# Designing a minibinder against molluscan eIF5A

The target is eukaryotic translation initiation factor 5A (eIF5A) from a mollusc. Its binding site combines several strands with neighbouring loops, and the 68-residue binder meets it with two helices and their connecting loop.

Target sequence: MADIDHEETFEGADSGASQTYPQQCSALRKNGYVVLKNRPCKIVEMSTSKTGKHGHAKVHLVGIDLFNNKKYEDICPSTHNMNVPNVKRTDYQLVNISEGYLSLMDDSGDVRDDLKLPDTDIGKEMQERFENDEQILVTVMKAMDEEMPIGVKNSKE

Starting binder: GREYTEEEIEDIFEYLEDLIGDLKLYFKFIIKNLNNDDYTDQEKIDDALYAFEYMKEETQSFIKFANQ

The predicted pose of the binder on its target:
């Protein structure tokens, strides 16, 4: 069996059930995702450099944490693997807001109530539109062990 | 251990210079992170540890090249 199959197909053979998968650092792209300092990040800057004829190519990464917006920088030899988080966005129907928590219904009719109303402009929009009896969808982003409401859109408009 | 030709000596010195350049890059990365007040002490330690692992790999590559 080829060494490439063991290193790369383990990452590629996952059906997406794992929280992360390894990817060669040279295959990362700006606006893609990467795990930096055990945090799921969006790549906002990257560059590659090589020192002379014999130096190893290196990728310099700047990432922003998807949940807390902290900035991380990393440097990685281009042939080494880094972990890439599986990032999922799910739309839920907002069915209630109570005691600072969202009640969110999925397509199966199951309701979850474990996510807080964000203390941001989108949280204010959720509250106002819910109080106006609008039917809205809340987009929830999930990466690794974290979830957060990130957006609102019309369910019937 | 064999005798090197003049050309081989020049290649080895060029490689050594390139290796030193790469090591400087990793040291600059470590120093920048040590000075980053947004990082925890553990994040700074972890950065240094993996940078030294990369430096070790590149140093080993030079040793293999020079010893052929």
């Amino acid at each position: 069996m080829a060494d490439i199959d063991h290193e790369e197909t383990f990452e590629g053979a996952d059906s997406g059930a794992s929280q992360t998968y390894p990817q060669q650092c040279s295959a990362l792209r700006k606006n893609g995702y990467v795990v930096l300092k055990n945090r799921p990040c969006k790549i906002v800057e990257m560059s590659t450099s090589k020192t002379g004829k014999h130096g190893h190519a290196k990728v310099h990464l700047v990432g922003i944490d998807l949940f807390n917006n902290k900035k991380y920088e990393d440097i990685c030899p281009s042939t080494h693997n880094m972990n890439v988080p599986n990032v999922k966005r799910t739309d839920y129907q907002l069915v209630n807001i109570s005691e600072g928590y969202l009640s969110l219904m999925d397509d199966s009719g199951d309701v979850r109530d474990d996510l807080k109303l964000p203390d941001t402009d989108i949280g204010k929009e959720m509250q106002e539109r819910f109080e106006n009896d609008e039917q809205i969808l809340v987009t929830v982003m999930k990466a690794m062990d974290e979830e957060m409401p990130i957006g609102v859109k019309n369910s019937k408009e | 251990g064999r005798e090197y030709t003049e050309e081989e000596i020049e290649d080895i010195f060029e490689y050594l210079e390139d290796l030193i350049g790469d090591l400087k890059l990793y040291f600059k990365f470590i120093i920048k992170n040590l000075n980053n007040d947004d990082y925890t002490d553990q994040e700074k330690i972890d950065d240094a540890l993996y940078a030294f692992e990369y430096m070790k790999e590149e140093t080993q590559s030079f040793i293999k090249f020079a010893n052929q």

All structures and outcomes here are computed, not measured. Each design adds substitutions to the template, the best binder so far, and is compared with it. Substitutions always refer to the binder, and because they come in groups, their individual effects are uncertain.

## The binder's loop and flanking helices

Which direction does binding move with Y39S, E58I and F65M?

Prediction: Sharply downward. In the template, binder loop residue Y39 packs against target K37 and Y72 and hydrogen-bonds to the target's E73 backbone. Binder E58 forms a salt bridge with target K58, while binder F65 only grazes target H54. The variant has no reliable pose, plausibly because it loses both a ring and a charge.

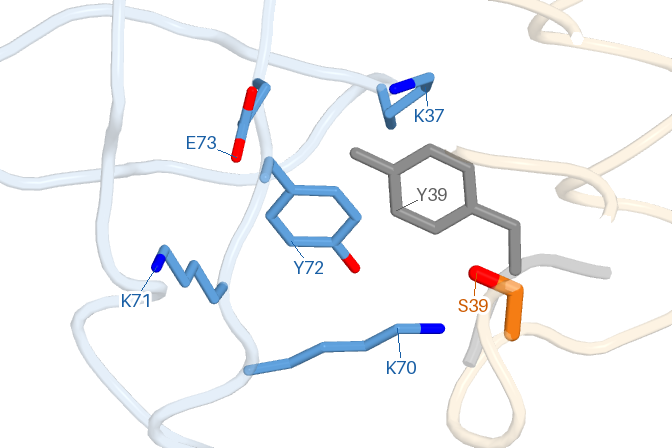
Y39S near target K37, Y72 and E73, with the old side chain gray, the new one orange and target residues blue. In every panel, a dashed line is a polar contact in that particular model; the description keeps to bonds found in a majority of the models.

Which label fits Y15H, K32E and Y54Q: beneficial, detrimental or neutral?

Prediction: Detrimental. Binder H15 gains a hydrogen bond to target H54, but K32E turns a salt bridge with target E73 into likely repulsion. Y54Q keeps contact with target P77 but loses target H80.

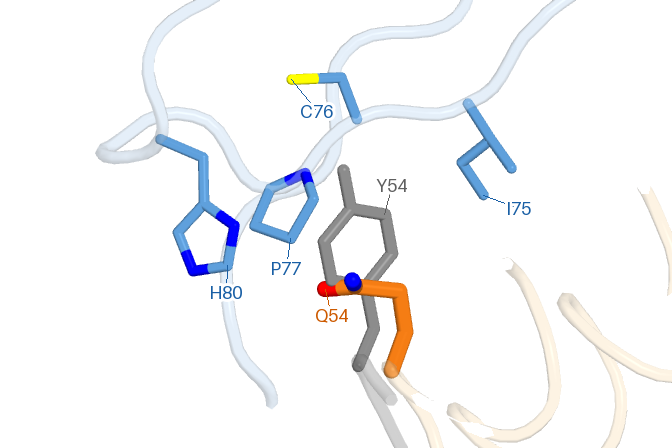
Y54Q near target P77 and H80.

How do E14S, K32R and S61K affect affinity for the target?

Prediction: Affinity decreases. The template's E14 rests against target H54, its K32 pairs with target E73, and its S61 brushes target H56. Arginine preserves the charge at 32, but without a dependable pose the cause stays unclear.

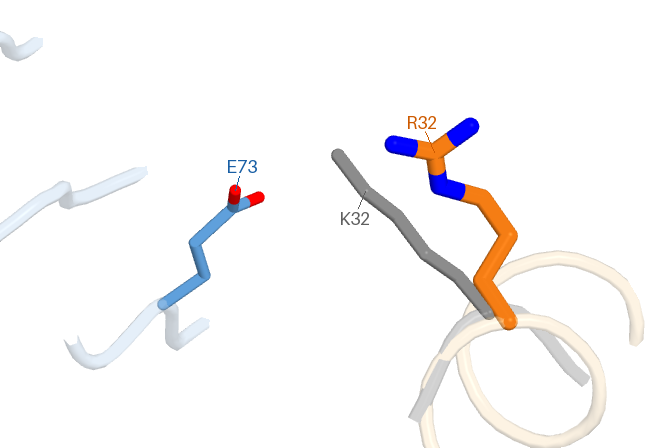
K32R near target E73, with the variant overlaid on the earlier design's pose.

Which way does binding go with D11S, Y39D and Y54H?

Prediction: Downward. D11S gives up only a marginal contact with target H54. Y39D trades the tyrosine's packing and hydrogen bond for a salt bridge with target K70, and Y54H loses target H80. The new charge pair apparently cannot make up for the lost packing.

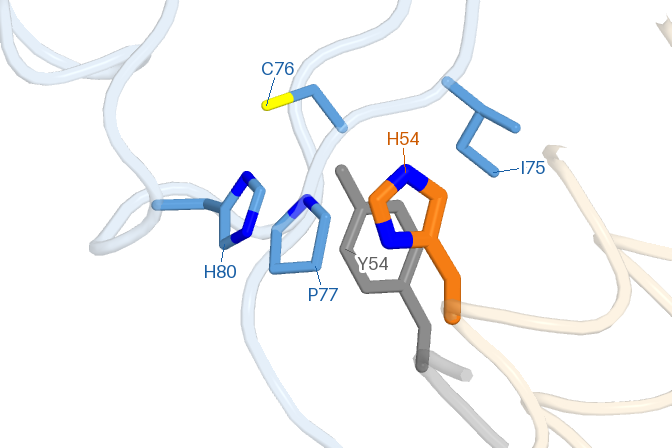
Y54H near target P77 and H80.

## Along the target's histidine-bearing loop and strands

Are Y15L and E58P together beneficial, detrimental or neutral?

Prediction: Detrimental. The template's Y15 packs on target H54, and its E58 engages target H56 and K58. No convincing pose emerges; proline removes the charge and may also distort the second helix.

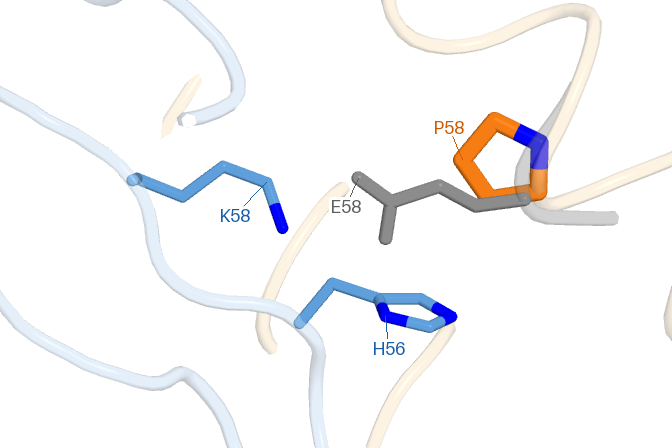
E58P near target H56 and K58.

What do D22Y and Y39M do to affinity?

Prediction: Affinity falls. Binder D22, in the first helix, hydrogen-bonds to target T51 and the target's H56 backbone, and pairs with target K58. A bulky, neutral tyrosine probably cannot reproduce this network, and methionine lacks the ring of binder Y39. The pose becomes uncertain.

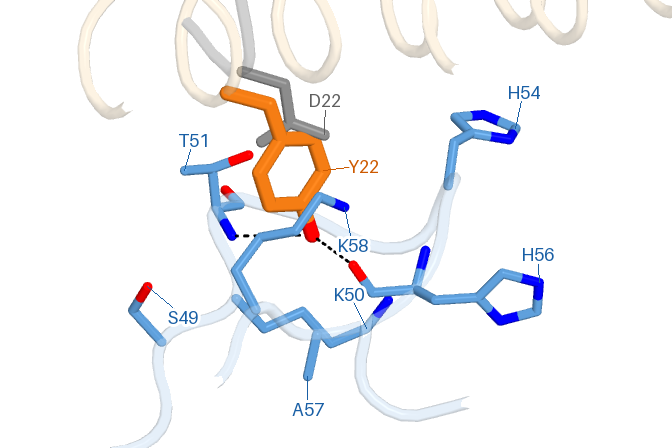
D22Y near target T51, H56 and K58.

Where does binding head with F29P and N36D?

Prediction: Steeply downward. Binder F29 lies across target E73, D74 and I75, whereas binder N36 has no lasting contact. The variant finds no reliable pose. Proline is the likelier culprit, since it removes the ring and tends to break helices.

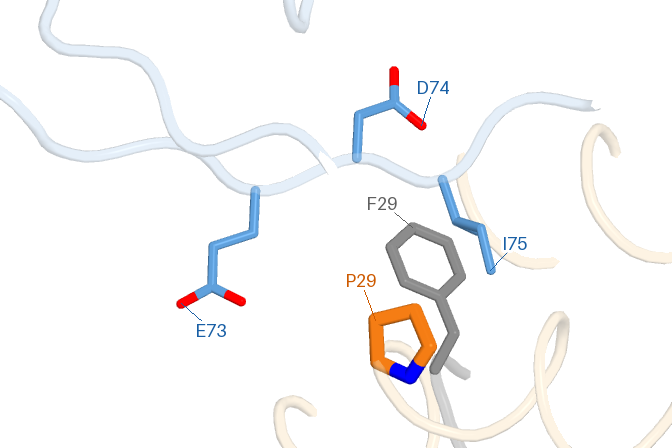
F29P near target E73, D74 and I75, with the variant overlaid on the earlier design's pose.

Would you call D18E, Y50R and Y54W beneficial, detrimental or neutral?

Prediction: Neutral. Binder E18 keeps the aspartate's hydrogen bonds to target K53 and H54 and adds one to the target's G55 backbone. Binder W54 spreads over target I75, C76 and P77 but leaves target H80. Binder R50 pairs with target D74 yet approaches the like-charged target K37. Gains and costs may cancel, and the template stays.

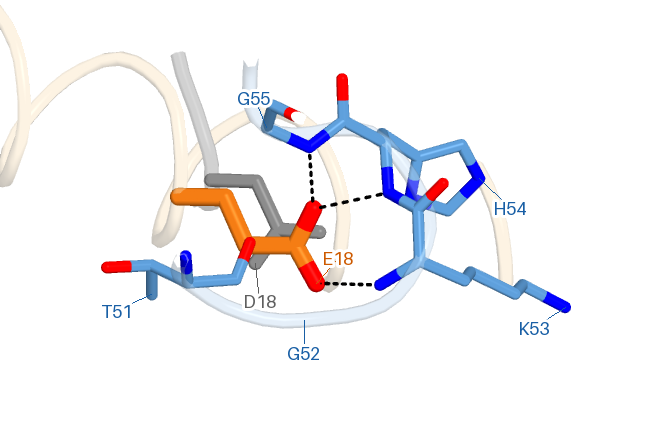
D18E beside the target loop from T51 to G55.

How does affinity respond to F29V, E43S and E57K?

Prediction: Affinity decreases. Valine offers less surface than binder F29, serine cannot repeat the salt bridge from binder E43 to target K70, and lysine replaces the acid that hydrogen-bonds to target H80. With the pose unresolved, any of these could matter.

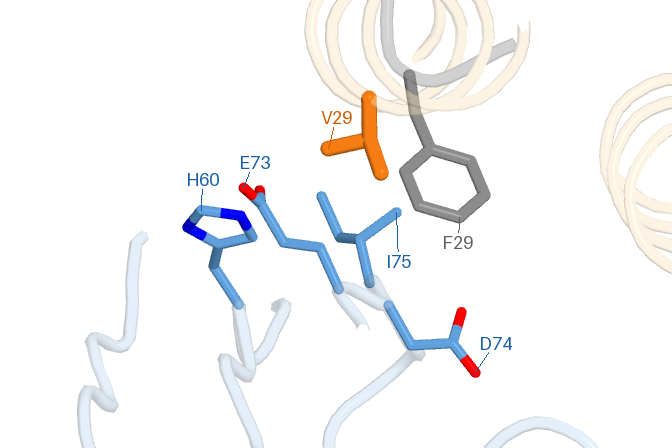
F29V near target E73, D74 and I75.

Which direction does binding take with D18R and E58L?

Prediction: Far downward. Binder D18 accepts hydrogen bonds from the target's K53 and H54, a role poorly suited to arginine, and leucine cannot pair with target K58. No trustworthy pose remains, consistent with this lysine-rich surface preferring acids.

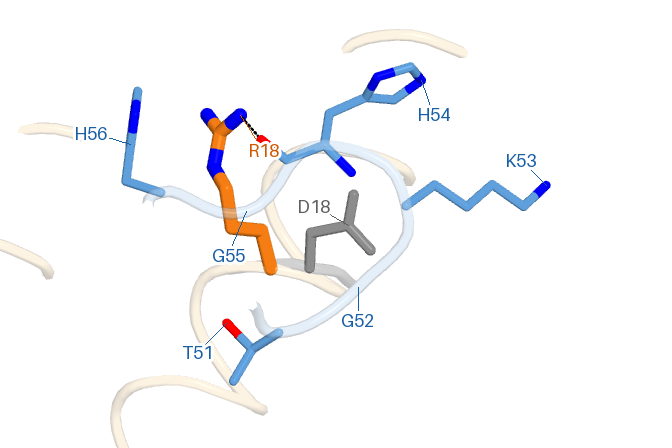
D18R beside the target loop from T51 to H56.

## Across the binder's two helices

Which label suits N36D, Y50K and E58D: beneficial, detrimental or neutral?

Prediction: Beneficial. Binder K50 forms a salt bridge with target D74, which the tyrosine hardly reached. Unlike arginine earlier, it shows no close approach to target K37. Binder D58 retains target H56 and K58, binder D36 makes no stable contact, and binder E14 gains a salt bridge with target K53. Better charge pairing may explain the gain. This design becomes the template.

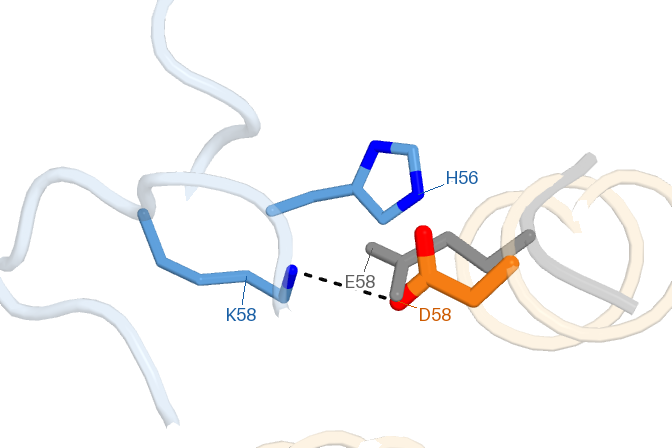
E58D near target H56 and K58.

What effect do G21A and E57T have on affinity?

Prediction: Affinity drops greatly. Binder A21 packs against target T51, which glycine only skimmed, and binder T57 touches target H80 without the glutamate's hydrogen bond. That lost bond, or crowding by the new methyl group, may contribute, though the contacts hardly explain so large a drop.

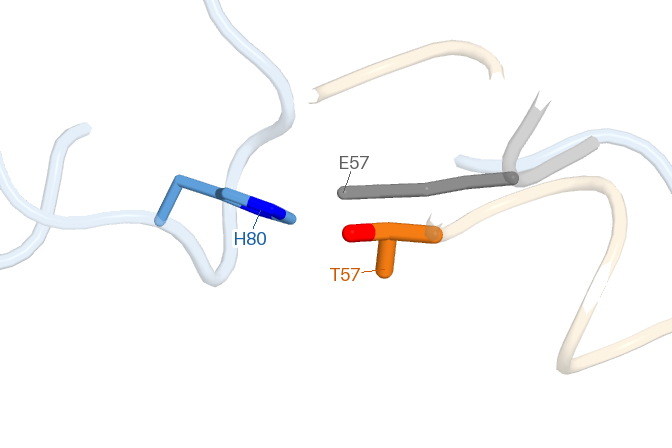
E57T near target H80.

Which way do E14W and Y39D move binding?

Prediction: Strongly downward. Tryptophan cannot keep the salt bridge from binder E14 to target K53, and aspartate lacks the ring that binder Y39 lays against target K37 and Y72. The variant has no dependable pose.

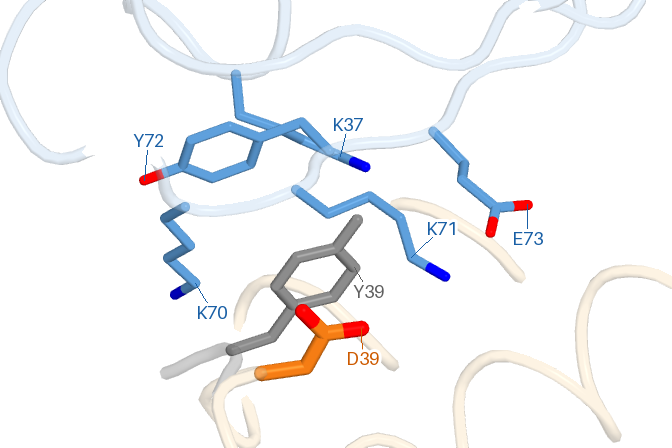
Y39D near target K37, K70 and Y72.

## In and around the strand-facing surface

Are N33S and D41E beneficial, detrimental or neutral?

Prediction: Beneficial. Binder N33 only brushes target E73, and neither new residue holds a steady contact. Binder E14 even loses its salt bridge with target K53, and binder F29 its packing on target E73. The contacts do not explain the gain, but this design is the new template.

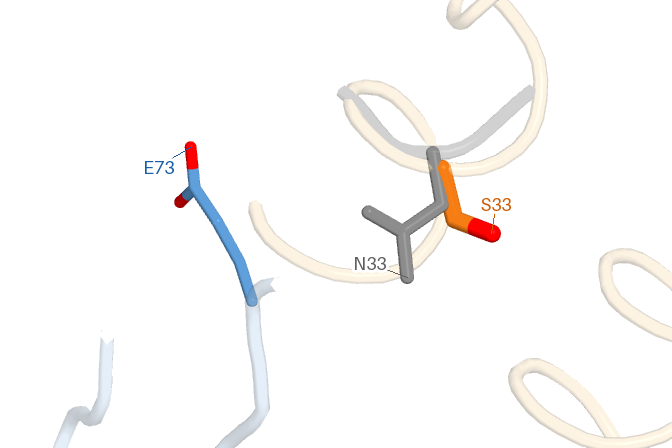
N33S near target E73.

How do Y26Q and Y39V change affinity?

Prediction: Affinity decreases markedly. Binder Y26 packs on target K58 and I75, which glutamine scarcely reaches, and binder V39 loses all the tyrosine's steady contacts. Binder D18 also loses a hydrogen bond to target H54. The two rings probably supply packing that smaller side chains cannot.

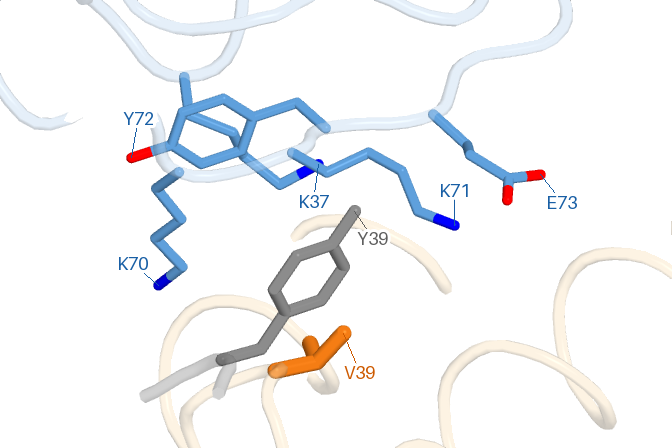
Y39V near target K37, Y72 and E73.

Where does binding move with L16A, L23N and A48V?

Prediction: Upward. None of these positions steadily touches the target, before or after. Binder D22, however, gains backbone hydrogen bonds with target T51, suggesting an indirect change in how the first helix sits. These substitutions are kept.

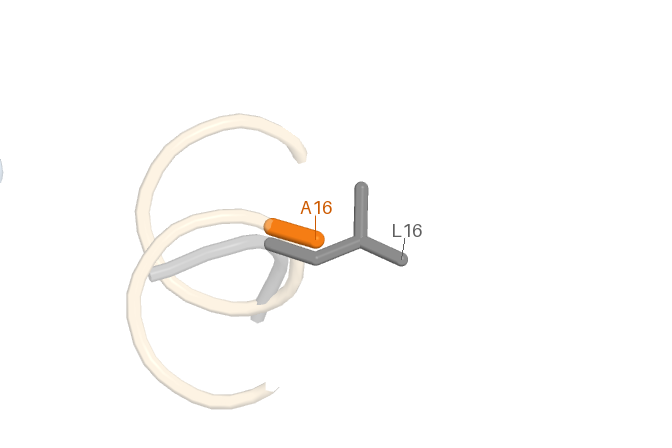
L16A, with no target residue close enough to be drawn.

## What the target wants

That last design is the best overall, predicted to bind far better than the start, with a confidently modelled interface. It carries L16A, L23N, N33S, N36D, D41E, A48V, Y50K and E58D.

Final binder: GREYTEEEIEDIFEYAEDLIGDNKLYFKFIIKSLNDDDYTEQEKIDDVLKAFEYMKEDTQSFIKFANQ

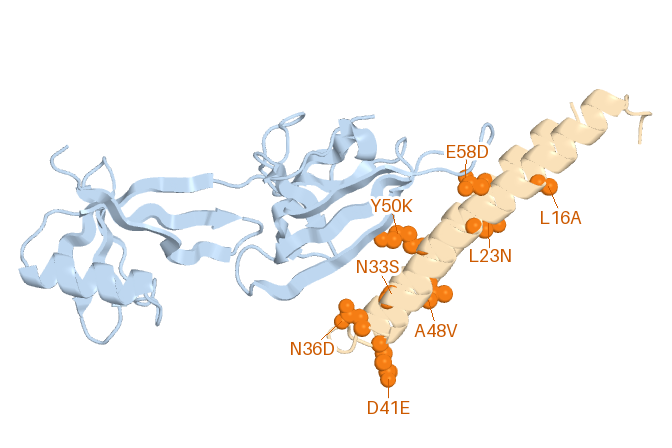
The final complex, with the target pale blue, the binder pale orange and side chains that differ from the start as orange spheres.

The predictions favor acids facing the target's lysines and histidines. Binder D18 and D22 hold the loop from target T51 to H56, and binder D22 and D58 pair with target K58. Binder E43 and D47 meet target K70 and K37, and binder E57 hydrogen-bonds to target H80. Opposite the target's acidic E73 and D74, they favor lysines at binder 32 and 50.

They also favor aromatic rings at binder 15, 26, 29, 39 and 54, with Y26 and F29 covering target I75. Every design that replaces binder Y39 fares worse, although other substitutions always accompany that change.

The designs predicted to bind less well warn against helix prolines, shrinking these rings, removing the acid at binder 18, 22, 57 or 58, and placing an acid against target E73. Changes outside the direct contacts are worth exploring, provided this pattern of charges and rings stays intact.